# Two helices against an anti-sigma factor antagonist

The starting design is a 63-residue minibinder that lays two helices against an anti-sigma factor antagonist from Flavobacteriia. All structures and changes in binding here come from computation, not from measurement.

Target sequence: MSFKFEITNNASALIFSIGGKINSSEDTEGLLTQLERELKNQKKQFLFEVSNLEYITSTGLNFFIRSLTRIRNAGGELVVCNMHGTVEKLFKISKLNEIFIICPTVEEGLIKINAQQA

Starting binder sequence: NDDDDDDERRRRRLRRVTRLYLRTLEEYLSYLEAGDDEEMIEILDRMISEYVRMLRELWRPRQ

Binder helix 1 runs along target I65, N62, S58, L90 and S94. Helix 2 passes the target's loop residue K95, continues over E98 and I99, and reaches L68 and T69. Each mutant is made from, and compared with, the parent sequence, meaning the best design so far.

## Along both helices

The first mutant carries T18->Q, D45->T and I48->Q; its predicted classification is strongly affinity-reducing. In the parent, T18 rests on target I65, while D45 forms a salt bridge with target K95 and I48 packs against it. The mutant cannot be placed with confidence. Losing a charge pair and a hydrophobic contact together is a plausible cause.

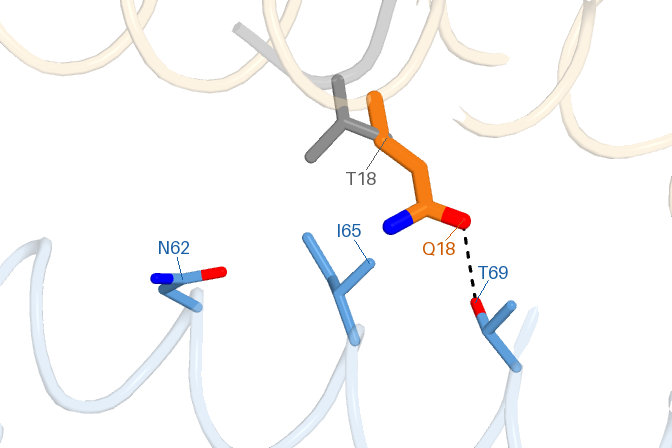
T18->Q near target N62, I65 and T69, with the old side chain gray, the new one orange and target residues blue. Dashes in these pictures mark polar contacts in a single prediction; the text follows the consensus of the predictions, so the two can differ.

Following L29->E and S49->E, predicted binding is greatly reduced. L29 packs against target L90, whereas E29 only grazes L90 and S58. E49 still leans on target K95, and binder R56 trades its backbone hydrogen bond to target E98 for a salt bridge. A carboxylate beside a leucine is a likely liability, since charged groups resist leaving water.

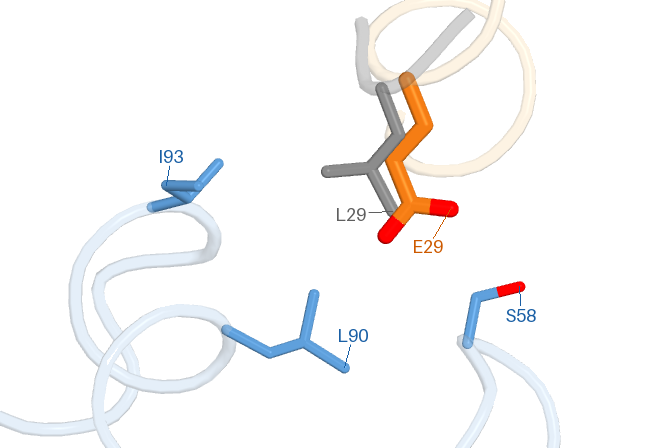
L29->E with target S58, L90 and I93.

With L25->M, D45->E and L55->D installed, the binder is expected to be far inferior. No reliable pose emerges. The parent uses these positions to contact target S94, K95 and I99, respectively. Putting aspartate against the hydrophobic I99 looks the harshest change, though the three effects cannot be separated.

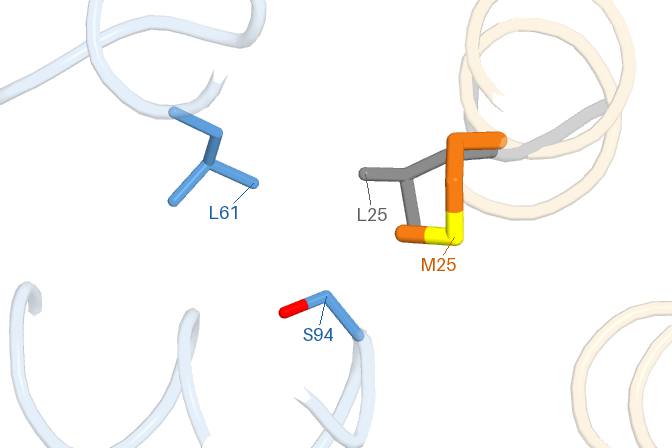
L25->M, laid onto the parent's pose, with target L61 and S94.

Against the target, the form with S49->Q and R56->Y is predicted to perform worse than the parent sequence. Q49 keeps the contact with target K95. R56 packs on target E98 and I99 and hydrogen-bonds to the E98 backbone, but Y56 merely brushes E98. The rigid ring seems unable to follow arginine's path.

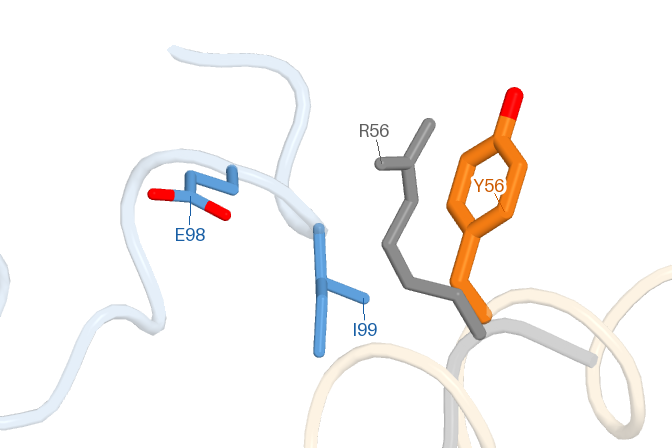
R56->Y with target E98 and I99.

## Around target S58 and N62

The sequence containing L25->F, E26->R and R56->N is modelled to bind more loosely. F25 extends leucine's contact with target S94 to L61, L90 and I93. However, R26 loses the hydrogen bond to target S58, and the short N56 holds no lasting contact. Those losses may outweigh the added packing, or the ring itself may fit poorly.

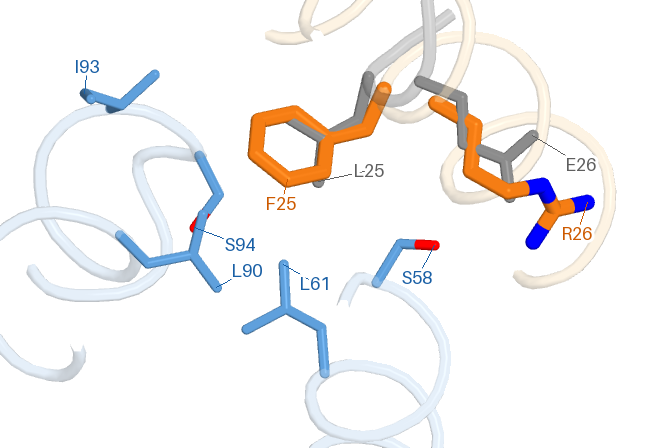
L25->F and E26->R with target S58, L61, L90, I93 and S94.

The next mutant combines L22->A, D45->E and R56->K, and is classed as sharply affinity-reducing in the prediction. A22 scarcely reaches target N62, where leucine packs, and E45 loses the salt bridge to target K95 despite keeping its charge. K56 pairs with target E98 and binder L25 picks up target L61, without making up the deficit. Side-chain length seems to matter at 45 as well as charge.

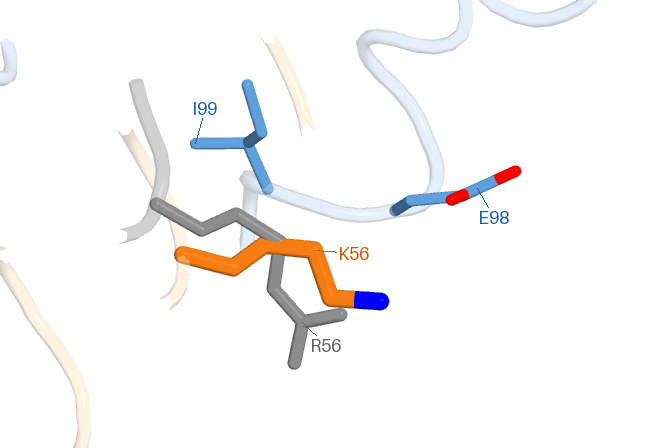
R56->K with target E98 and I99.

After L22->N and E26->Q, computed binding is reduced. N22 replaces packing on target N62 with a hydrogen bond, and Q26 keeps the bond to target S58. An interface hydrogen bond often just replaces one to water, so it may not repay the loss of leucine's nonpolar surface. The lost charge at 26 could also contribute.

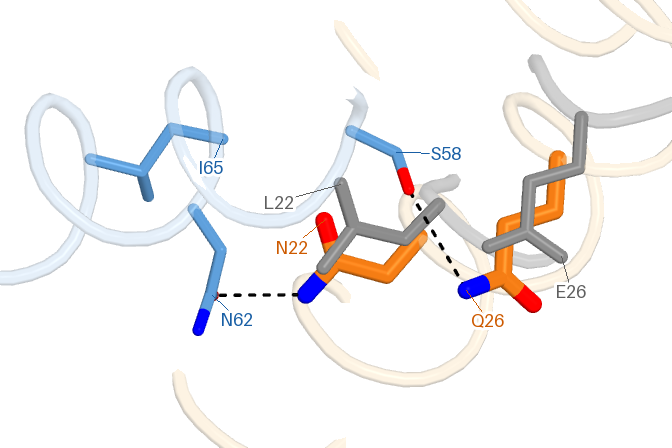
L22->N and E26->Q with target S58, N62 and I65.

## The hydrophobic center and its flanks

With D45->L, V52->N and W59->R in place, the model expects a much poorer binder. It finds no dependable pose. The swaps remove the charge partner of target K95, put a polar amide against target K95, E98 and I99, and bring a charge to where tryptophan covers target L68 and T69. Any of these could be costly.

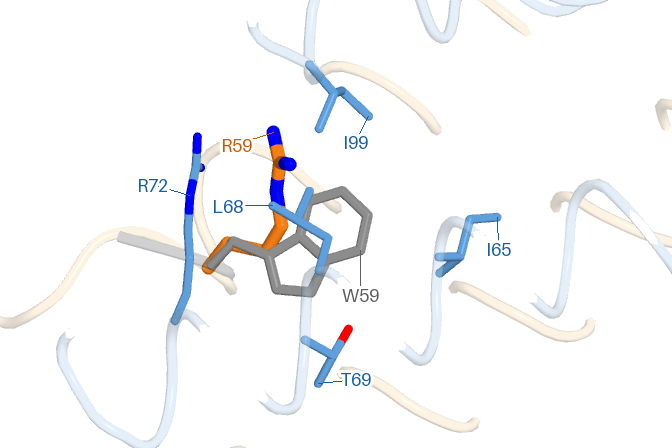
W59->R, laid onto the parent's pose, with target I65, L68, T69, R72 and I99.

The form with Y21->F and V52->A performs far worse than the parent sequence in the prediction. F21 still packs on target I65 and L96 and rests against S94, but has no hydroxyl to bond to the S94 backbone. A52 hardly reaches target K95 and I99, probably leaving a gap that valine fills. Binder S49 also loses its K95 contact and R56 its backbone hydrogen bond, although L25 gains target L61.

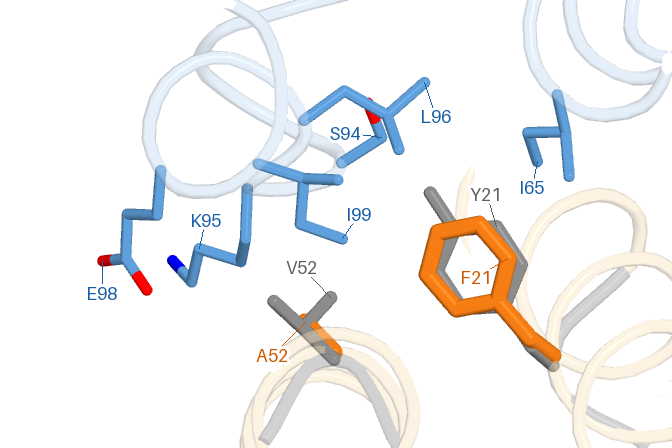
Y21->F and V52->A with target I65, S94, K95, L96, E98 and I99.

The sequence containing L22->H and D45->W is predicted to bind much more loosely. Its pose is too uncertain to read contacts from. A polar ring replaces the leucine on target N62, and a bulky neutral ring replaces the aspartate paired with target K95. Both positions have now changed in several weaker mutants, though never alone.

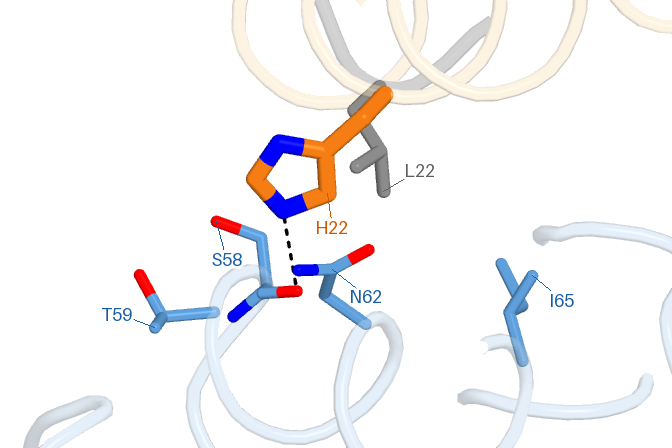
L22->H with target S58, T59, N62 and I65.

The mutant with L25->V and E26->D has a predicted classification of affinity-enhancing. Both side chains shorten yet keep their roles, V25 packing on target S94 and D26 hydrogen-bonding to target S58. Elsewhere, binder Y21 adds a hydrogen bond to S94, I48 packs on that same serine, and L22 reaches target L61. The shorter pair may let the helices settle closer. Both swaps are carried into the new parent sequence.

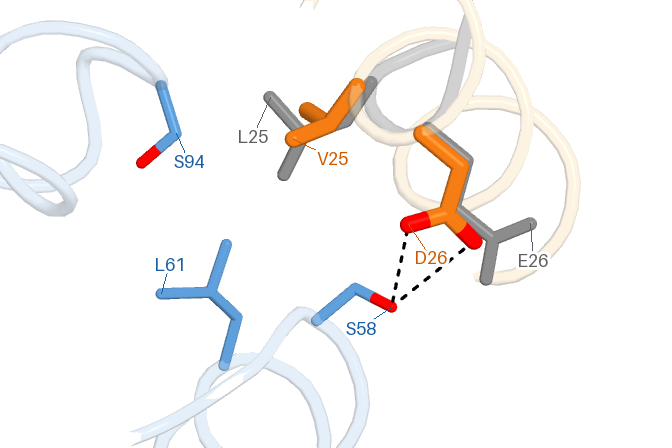
L25->V and E26->D with target S58, L61 and S94.

Following R11->K, Y21->F and V52->A, binding is predicted to fall. Either residue at 11 only skims target N73. F21 keeps the ring's packing but gives up both hydrogen bonds to target S94. A52 retains target K95 and loses I99, and binder S49 slips off K95. The swaps at 21 and 52 again travel together, so their shares remain unresolved.

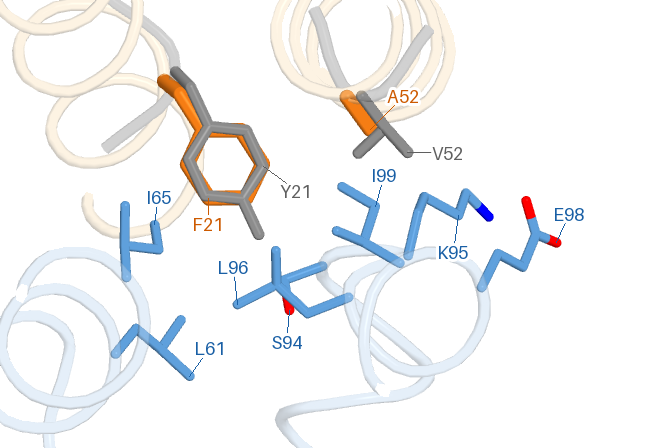
Y21->F and V52->A with target L61, I65, S94, K95, L96, E98 and I99.

With Y21->F, I48->V and W59->M installed, the binder is predicted to be superior. F21 packs on target I65, S94 and L96, and V48 keeps isoleucine's contacts with S94 and K95. Flexible M59 lies against target I65 and L68, where tryptophan covers L68 and T69. Binder L29 gains target I93, while R10 loses a hydrogen bond to target N73.

No single swap can take the credit, but the tyrosine hydroxyl is evidently dispensable here, which points to V52->A as the likelier cause of the earlier losses. All three swaps join the parent sequence.

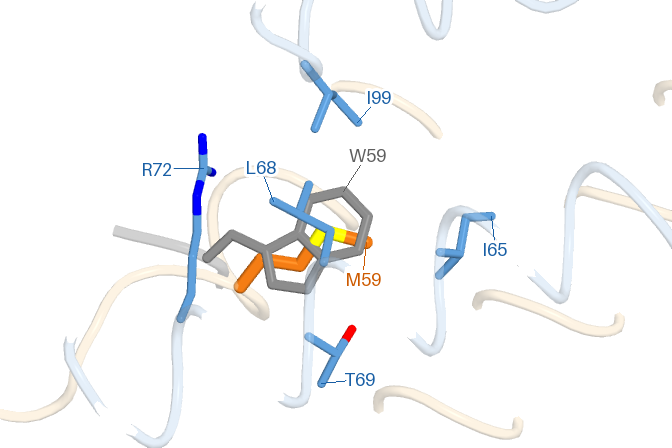
W59->M with target I65, L68, T69, R72 and I99.

## The edges of the interface

Against the target, the form with R11->K and R56->K is computed to perform about on a par with the parent sequence. K11 makes a glancing contact with target N73, and binder R10 regains its hydrogen bond there. K56 packs on target I99 just as arginine does, suggesting that either long, flexible side chain serves. The parent stays unchanged.

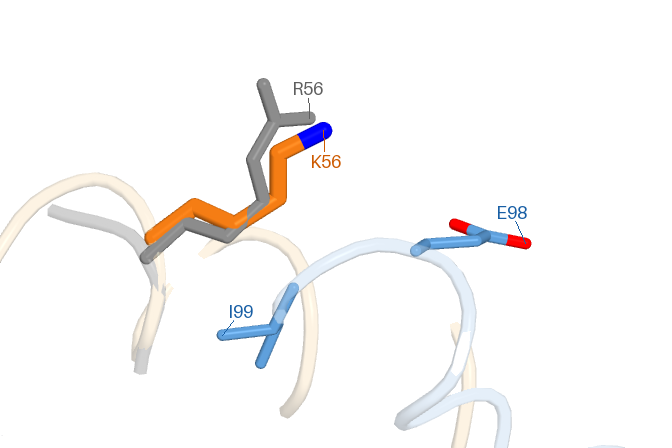
R56->K with target E98 and I99.

The sequence containing Y28->V, D45->Q and P61->N is expected to bind more loosely. V28 nearly loses the contact that tyrosine makes with target I93, and neutral Q45 cannot form the salt bridge to target K95. N61, in a binder loop, gains packing on target R72, apparently too little to offset those losses.

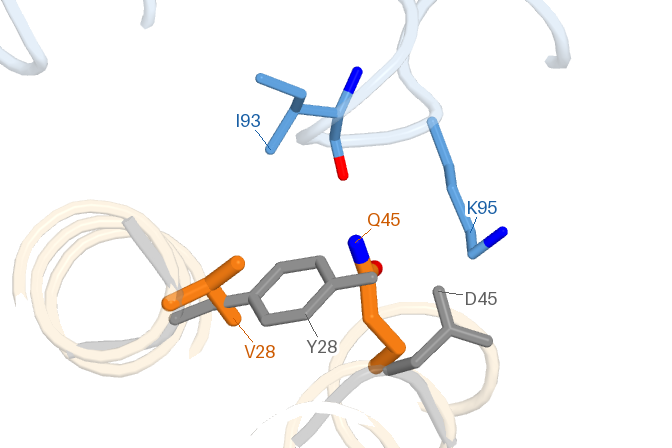
D45->Q and Y28->V with target I93 and K95.

## Across the binding face

For the mutant with F21->A, L22->M and D45->N, the predicted classification is strongly affinity-reducing. It yields no trustworthy pose. Alanine removes the ring spanning target I65, S94 and L96, methionine alters the shape fitted against target S58, L61 and N62, and asparagine removes the charge facing target K95. The missing ring probably leaves a sizable cavity.

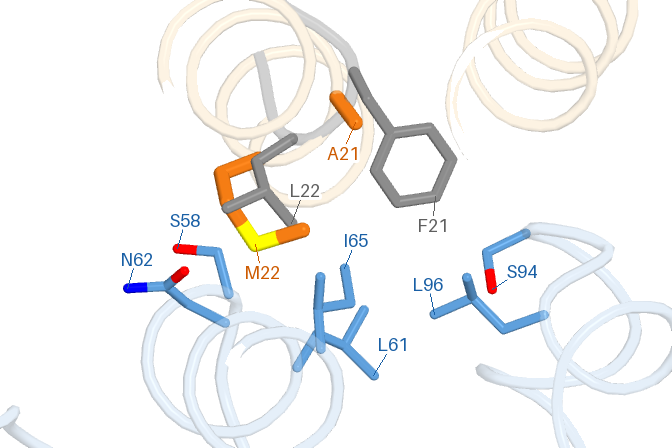
L22->M and F21->A with target S58, L61, N62, I65, S94 and L96.

Following D26->N and M59->Y, modelled binding is reduced. N26 still hydrogen-bonds to target S58. Y59 keeps target L68, adds I99 and T69, and hydrogen-bonds to T69, but leaves I65. Binder R10 also regains its bond to target N73. These contacts do not readily explain the decline, though the lost charge at 26 or the lost I65 packing may matter.

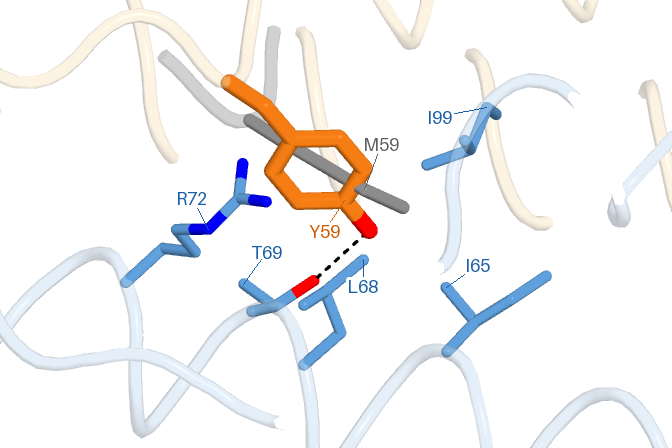
M59->Y with target I65, L68, T69, R72 and I99.

With D26->E, V48->A and S49->D installed, the binder is expected to prove far inferior. Locally little is lost: E26 bonds to target S58, A48 still meets target S94 and K95, and D49 adds a salt bridge to K95. But binder T18 loses target I65, and F21 loses both I65 and L96. New contacts from binder V25, L44 and Y51 to target L61, I93 and I65, respectively, suggest that the helices shift at the expense of the central packing.

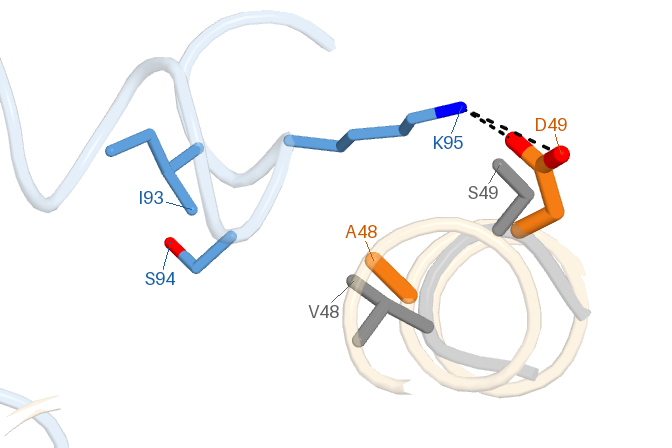
V48->A and S49->D with target I93, S94 and K95.

## What the target asks of a binder

The best design carries Y21->F, L25->V, E26->D, I48->V and W59->M. It is predicted to bind far better than the start, with a confidently modelled interface.

Best binder sequence: NDDDDDDERRRRRLRRVTRLFLRTVDEYLSYLEAGDDEEMIEILDRMVSEYVRMLRELMRPRQ

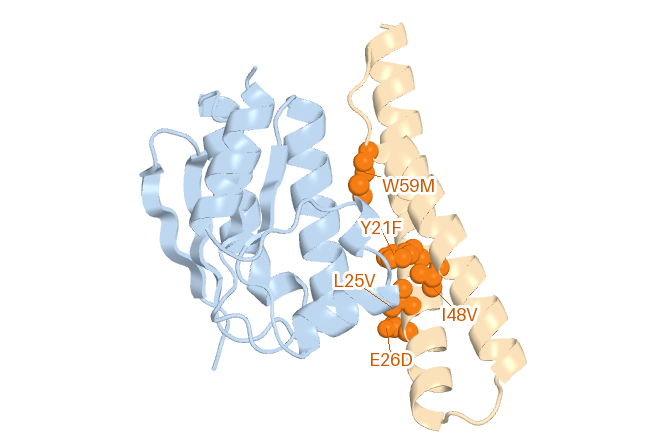
The whole final complex, with the target pale blue, the binder pale orange and side chains that differ from the start as orange spheres.

Because the swaps come in groups, the preference at each position is an inference. The predictions favor a well-fitted hydrophobic center: an aromatic ring at binder 21 over target I65 and L96, leucine at 22 against target L61 and N62, and valine at 52 against target K95 and I99. They also favor keeping Y28 and L29 on the target's L90 and I93 patch, and L55 on I99. Moderate size appears to suit the neighboring positions, with valine at 25 and 48 beside target S94 and methionine at 59 on target I65 and L68.

Two short acidic side chains complete the favored interface, D26 hydrogen-bonding to target S58 and D45 pairing with target K95. Every mutant that replaces D45 is predicted to be weaker. Position 49 is best left as serine, and 56 accepts arginine or lysine.

The predictions discourage alanine at 21, 22, 48 or 52, and charged or polar groups in place of hydrophobic packing. An added hydrogen bond or salt bridge is no assurance of better predicted binding, especially when the central packing suffers.